An acidic protein surface poses a particular chemical problem: its carboxylates are comfortable in water, and a binder must compensate for the water it displaces while also fitting the nonpolar groups between them. The site considered here, on the response regulator of citrate/malate metabolism from Haloferacaceae, mixes aspartates with aliphatic side chains across helices and loops.

Target sequence: MERERDKHGQYSSQITLEDVLDVLSSADTPVLTAKHVADALDCSSESARQKLHQLHEEGRVGKMDVGARAVVWWPAE

The binder is a nanobody with this starting sequence: QLQLVESGGGLVQAGGSMRLSCAASRNIRNYKVGWHRQAPGKQRELVAKIVARRTNYADSVKGRFTISRDNTKNTVYLQMNSLKVEDTAVYYCAAENFFTDDKYWGQGTQVTVSS

In silico complex, binder last:
């Protein structure tokens, strides 16, 4: 039996900017929070937030504060 | 409520292939979907999961199994190649909504791999 190469880095899978953008784009809702993205990708909220901020700096997502405590995000365009 | 129905299980010889399907009762775009399996006497284990285009696999199936989804059919698939006797189990589809803790399970489909 051939198995995937353990040496191929199955530790992977740090989430990517594209993973985050794909979640925002594929969801059937207009906006998501960082927690929603984190839950979808099985990553920490901190990791999701870092990627969302980077996408925002690149102009690829929108961001809105909602009340004092929530932030929602959506794909640009 | 979301309902999930697995199909495609059965008997197959070692080295063979089989595709499982998980049909959802409504659109699954806000869900992460996974295949789990439970062999006799063992705990249920995650085999593969998919959200958007990101996939993850258990080490024991990497390179042999492929999870995919077709959102137009509300269906998730598990293509199983190079099957081994140790892949024998009941396979369950599970879906978890991004917004809630709600998790939904199918009834399971038996996969039996004979040597």
């Amino acid at each position: 039996m051939e198995r995937e190469r353990d040496k191929h880095g199955q530790y992977s899978s740090q989430i990517t900017l594209e993973d985050v953008l794909d979640v925002l784009s594929s969801a059937d809702t207009p906006v998501l929070t960082a927690k929603h993205v984190a839950d979808a990708l099985d990553c920490s909220s901190e990791s999701a937030r870092q990627k969302l901020h980077q996408l925002h700096e690149e102009g690829r997502v929108g961001k809105m504060d909602v009340g004092a405590r929530a932030v929602v995000w959506w794909p640009a365009e | 409520q979301l309902q999930l129905v697995e199909s495609g299980g059965g008997l197959v010889q070692a080295g063979g292939s089989m595709r499982l399907s998980c049909a959802a009762s409504r659109n699954i775009r806000n869900y992460k979907v996974g295949w789990h399996r439970q062999a006799p006497g063992k705990q249920r284990e995650l085999v593969a999961k998919i959200v958007a285009r990101r996939t993850n696999y258990a080490d024991s199936v990497k390179g042999r199994f492929t999870i995919s989804r077709d959102n137009t059919k509300n269906t998730v698939y598990l293509q199983m190649n190079s099957l081994k006797v140790e892949d024998t189990a009941v396979y369950y589809c599970a879906a978890e909504n991004f917004f809630t803790d709600d998790k939904y399970w199918g009834q399971g489909t038996q996969v039996t791999v004979s040597s």

All structures and outcomes here are computed predictions that no measurement has verified. Residues are numbered sequentially along each chain, without an antibody numbering scheme. Each round compares a variant with the parent sequence, meaning the best design so far.

Round 1 makes N30D in CDR1, where the binder's asparagine rests against target D28 and hydrogen-bonds to its backbone. The variant likely binds far more loosely than the parent sequence. No reliable pose emerges, plausibly because aspartate cannot donate that hydrogen bond and brings negative charge beside another carboxylate.

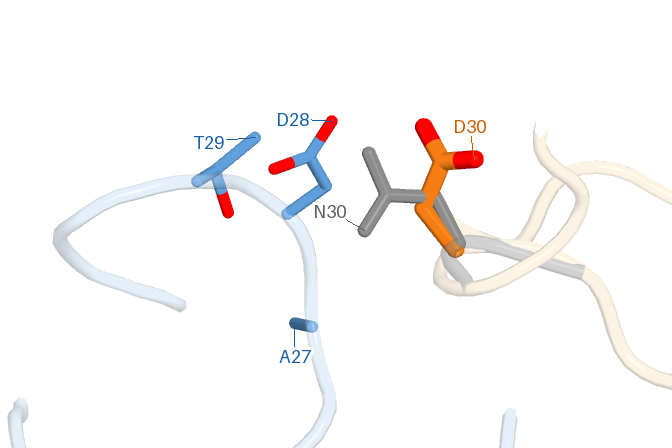
N30D laid onto the parent pose near target A27, D28 and T29, with the old side chain gray, the new one orange and target residues blue. These views use one predicted model apiece and draw its polar contacts as dashes; the text follows the consensus of the predictions, so the two can differ.

Round 2 tries R53F in CDR2, replacing an arginine that forms a salt bridge with D22 on a target helix. The predicted result is a large loss in affinity. The binder's placement becomes uncertain, and a neutral ring presumably offers the aspartate little in exchange for its charged partner.

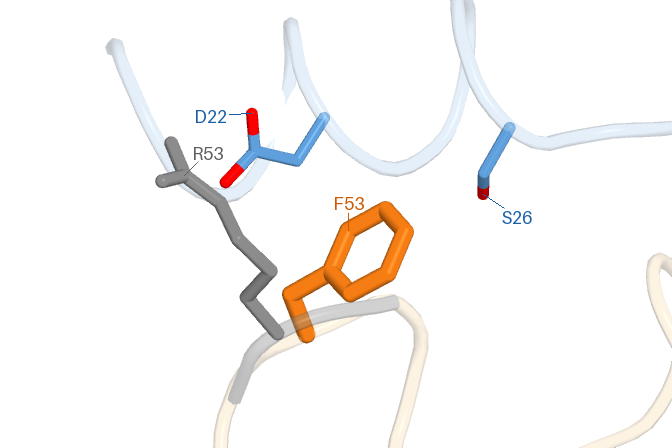
R53F laid onto the parent pose beside target D22 and S26.

In round 3, R29A shortens a CDR1 arginine that lies against target D28 and pairs with its charge. The computed binding outlook is negative. Alanine only grazes target S26, A27 and D28, and binder N27 loses its hydrogen bond to that aspartate, so the cost probably extends beyond the missing salt bridge.

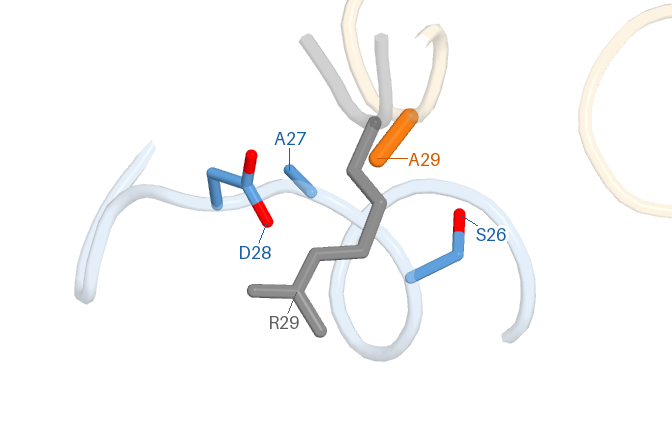
R29A beside target S26, A27 and D28.

Round 4 replaces the same partner of target D28 through R29Y. This binder is predicted to engage the target far less tightly than the parent sequence. It has no dependable pose. Both replacements remove the positive charge, and tyrosine may add the difficulty of accommodating a rigid ring.

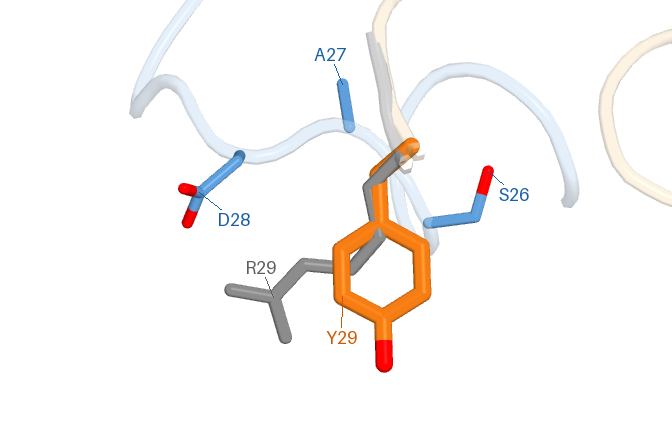
R29Y laid onto the parent pose near target S26, A27 and D28.

Round 5 introduces A52L in CDR2, where alanine sits against target D22 and V23. The mutation is expected to weaken binding. Leucine touches the same residues, but CDR1 contacts rearrange: binder N27 loses its hydrogen bond to target D28, and binder R29 its packing there. Binder N30 trades its bond to the target D28 backbone for bonds to that side chain and the target S26 backbone. Extra bulk seems to nudge the binder out of register.

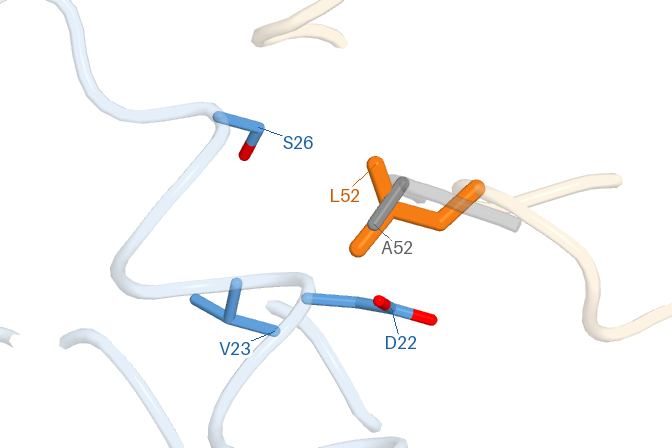
A52L beside target D22, V23 and S26.

Round 6 tests N30V, removing the amide that bonds to the backbone of target D28. Against the parent sequence, modelled binding is much weaker. No convincing complex results. Valine, like aspartate, lacks a side-chain hydrogen-bond donor, which could explain both outcomes.

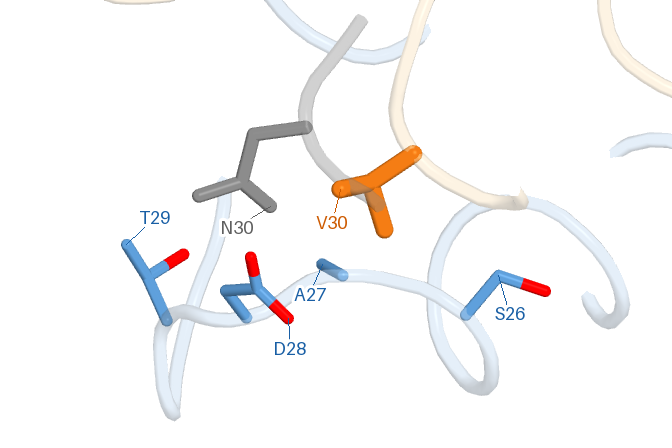
N30V beside target S26, A27, D28 and T29.

Round 7 makes R54K in CDR2. The arginine hydrogen-bonds to the backbone of target S13, lies along target I15 and D19, and forms a salt bridge with the latter. The variant is predicted to be a far looser binder, and its pose is unresolved. Lysine keeps the charge, so arginine's reach and flat, hydrogen-bonding guanidinium group probably matter too.

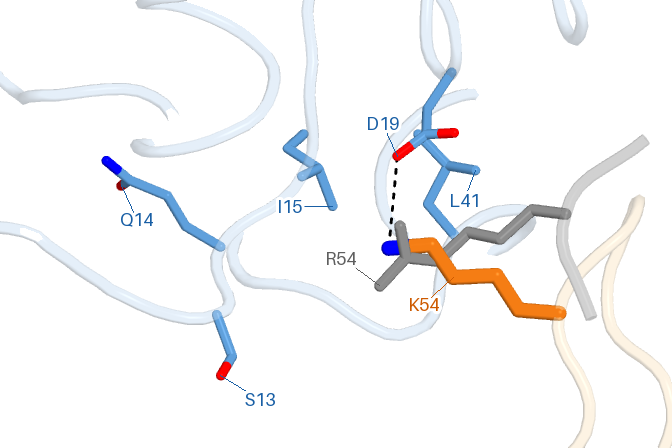
R54K near target S13, I15 and D19.

In round 8, R54Q puts a neutral amide in place of that arginine's link to target S13, I15 and D19. The calculation points to a large loss in affinity, with no trustworthy placement. Glutamine can donate hydrogen bonds, but it is shorter and presumably cannot make up for the salt bridge.

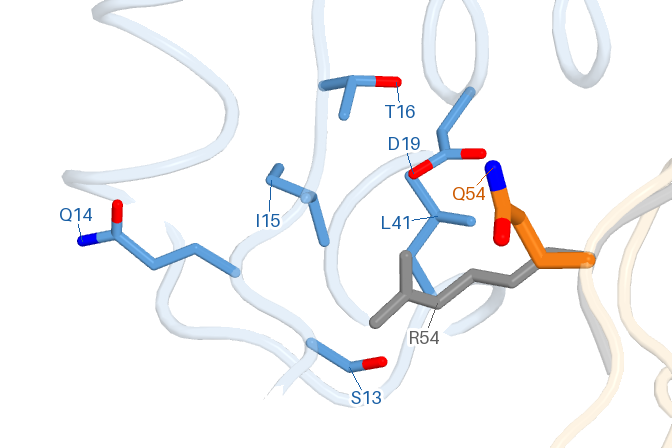
R54Q laid onto the parent pose near target S13, I15 and D19.

Round 9 tries R54S, exchanging the same arginine for a small polar residue. The predicted binding outlook is strongly negative. The complex is again ill defined; serine is probably too short to span the target backbone and carboxylate as arginine does.

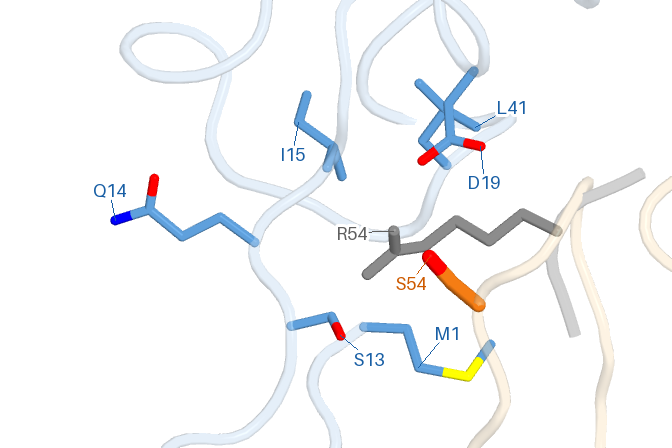
R54S near target S13, I15 and D19.

Round 10 applies A52Y to the alanine lying against target D22 and V23. This binder is expected to hold the target far less tightly than the parent sequence, and it finds no settled pose. Together with leucine, tyrosine suggests that the penalty here grows with side-chain size.

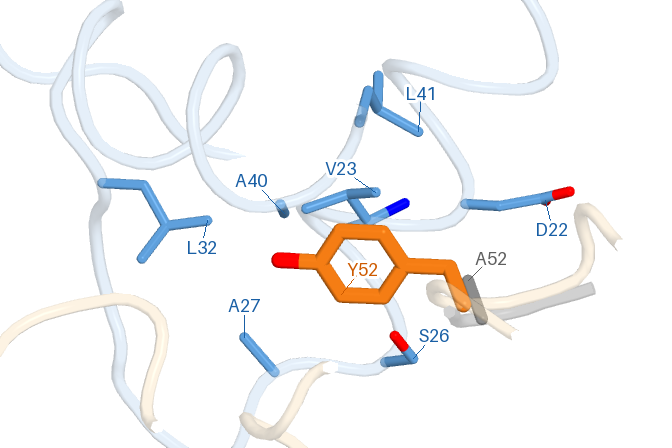
A52Y laid onto the parent pose near target D22, V23 and S26.

Round 11 makes I28L at a CDR1 position with no persistent target contact. The mutation is expected to improve binding. Leucine makes no lasting contact either, but F98 in the binder's CDR3 gains packing against target V23, A27 and L32. Moving the side-chain branch may alter how the binder's loops sit together. I28L joins the parent sequence.

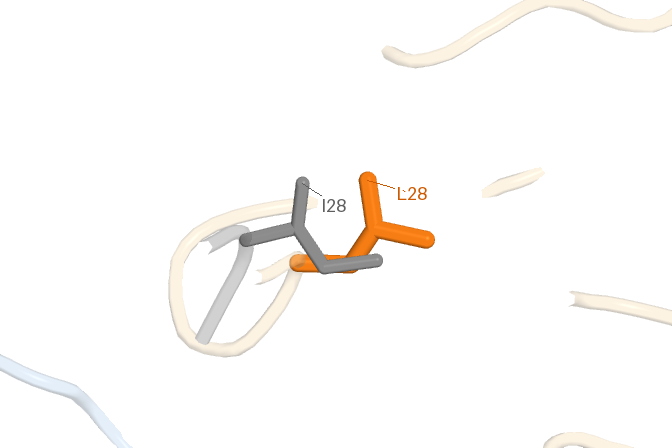
I28L, with no target residue close enough to be drawn.

Round 12 tests F99W in CDR3, where phenylalanine lies against target T29, L32 and H36. Compared with the new parent sequence, predicted binding is weaker. Tryptophan touches the same residues, so the contacts do not explain the loss.

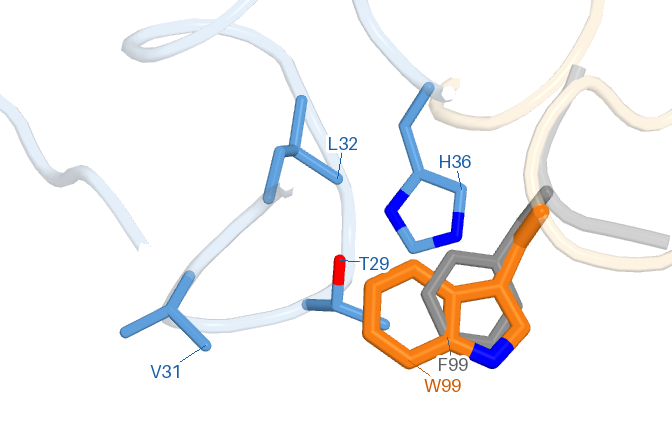
F99W beside target T29, L32 and H36.

In round 13, F98Y adds a hydroxyl to the CDR3 ring nestled among target V23, A27, L32, D39 and A40. The variant is modelled as a far looser binder, without a reliable pose. A likely reason is that this mostly nonpolar pocket has little room for a hydroxyl and repays its dehydration poorly.

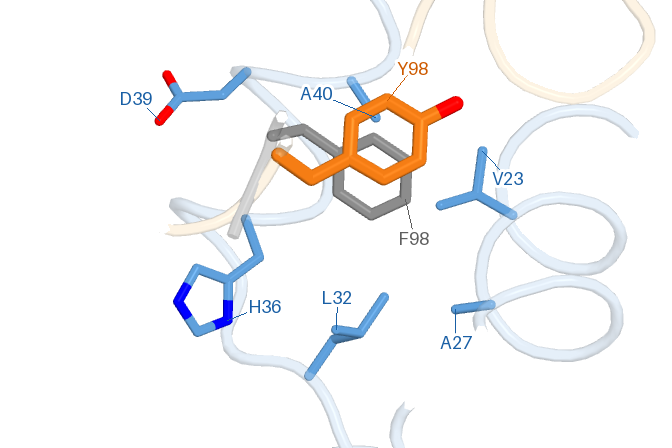
F98Y laid onto the parent pose among target V23, A27, L32, D39 and A40.

Round 14 introduces N27R in CDR1, where the asparagine now only brushes target D28. The prediction is a loss in affinity. Arginine does form a salt bridge with that aspartate, so contacts alone do not account for the result. The ion pair may not repay the cost of ordering a long side chain.

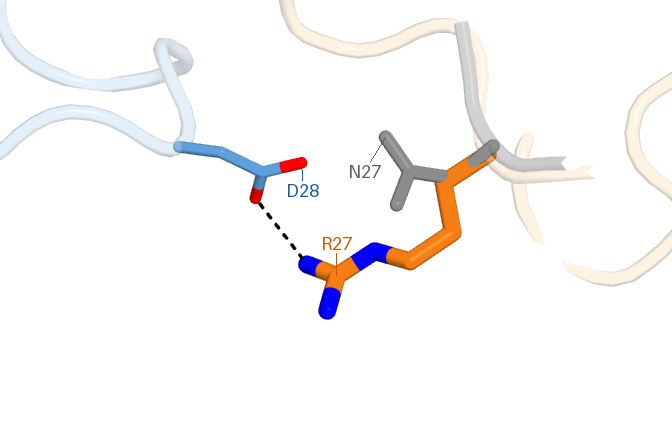
N27R beside target D28.

Round 15 makes K32H in CDR1. The lysine forms a salt bridge with target D42, hydrogen-bonds to the backbone of target D39 and rests on target D39 and A40, close to the like charge of target K7. The computed binding outlook is strongly negative. No clear pose remains, probably because histidine, shorter and mostly neutral, cannot reproduce those polar contacts.

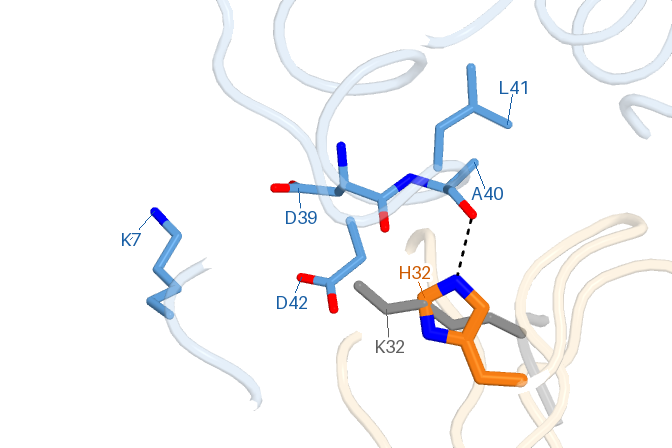
K32H near target K7, D39, A40 and D42.

Round 16 tries E96D, shortening a CDR3 glutamate that forms a salt bridge with target K7. This binder is predicted to engage the target more tightly than the parent sequence. Aspartate keeps no regular target contact, so the contacts leave the gain unexplained, though a shorter side chain might suit the loop better. E96D is carried forward with I28L.

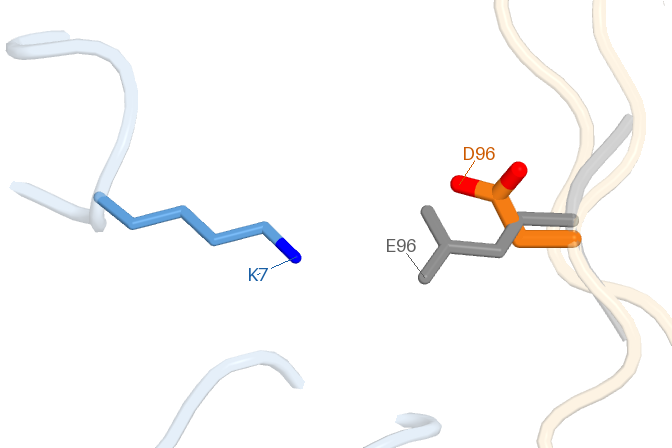
E96D near target K7.

Round 17 tests K32R at the lysine contacting target D39, A40 and D42. The mutation is expected to weaken binding greatly, and the binder cannot be placed with confidence. Since the charge is retained, the site appears to need lysine's particular length and compact ammonium tip.

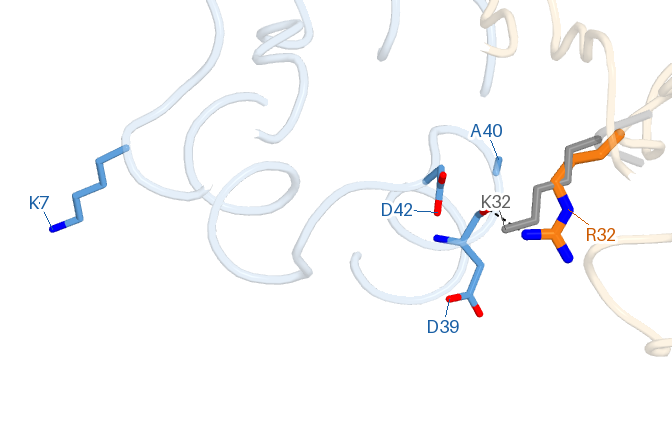
K32R near target K7, D39, A40 and D42.

In round 18, K32W puts an indole in place of the same lysine, the partner of target D42. Relative to the parent sequence, computed binding is much weaker, with no credible pose. Tryptophan lacks both the charge and the slim shape that this position seems to require.

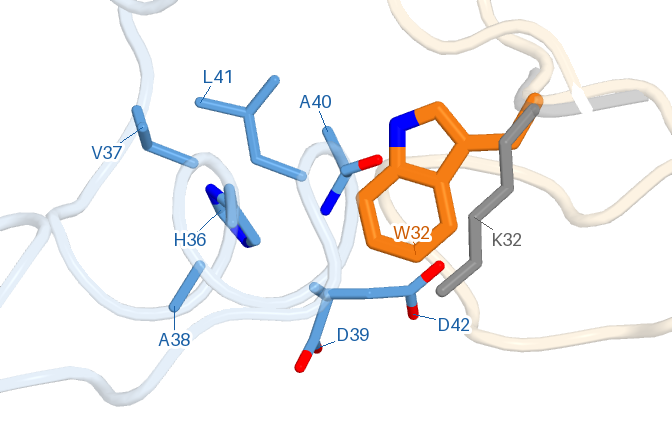
K32W laid onto the parent pose near target D39, A40 and D42.

Round 19 makes F99L, replacing the CDR3 ring that touches target T29, L32 and H36. The variant is predicted to bind more tightly than the parent sequence. Leucine retains packing only against target H36, so added contact at this position is not the explanation. Given the tryptophan result, a smaller side chain may simply fit more easily. F99L is kept.

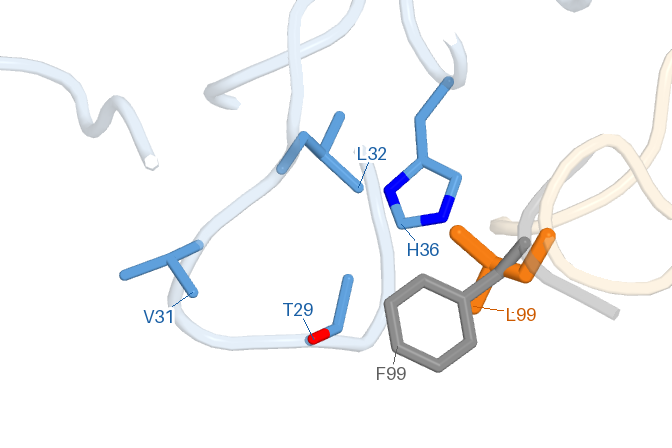
F99L beside target T29, L32 and H36.

The best design overall is I28L/E96D/F99L, whose predicted binding is far better than that of the starting design.

Final sequence: QLQLVESGGGLVQAGGSMRLSCAASRNLRNYKVGWHRQAPGKQRELVAKIVARRTNYADSVKGRFTISRDNTKNTVYLQMNSLKVEDTAVYYCAADNFLTDDKYWGQGTQVTVSS

Its interface is modelled with confidence. Beyond the contacts already described, binder K49 forms salt bridges with target D6 and D42, and binder V51 rests on target A40. The binder's framework residue L46 lies against target H8 and Q10, with a backbone hydrogen bond to the latter. Binder D101 pairs with target K35, although it also sits near the like charge of target D39.

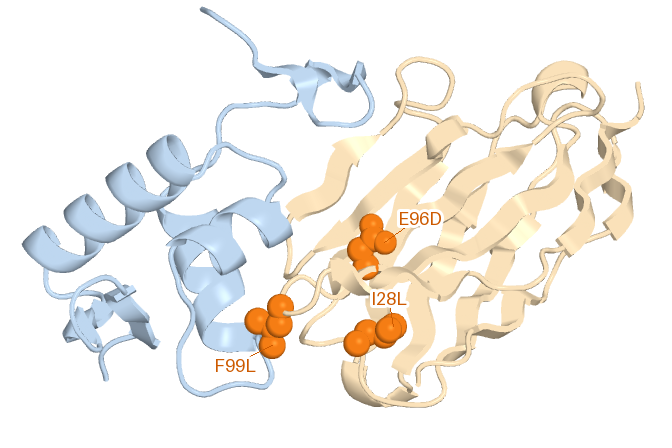
The final complex, with the target pale blue, the binder pale orange and the side chains of I28L/E96D/F99L as orange spheres.

For this target, the predictions favor positive side chains matched to individual aspartates: binder R29 near target D28, K32 at target D42, R53 at target D22 and R54 at target D19. Shape appears to count alongside charge, since binder position 32 prefers lysine to arginine and position 54 prefers the reverse. They also favor asparagine at binder position 30 as a donor to the target backbone, a small alanine at 52 against the helix, and phenylalanine at 98 in the nonpolar pocket. Around these, the preferred binder residues are leucine at 28 and 99 and aspartate at 96. The changes they disfavor are removing or reshaping those positive side chains, losing the donor at 30, adding bulk at 52 or 99, placing a hydroxyl on F98, and introducing arginine at 27 even though it makes a salt bridge.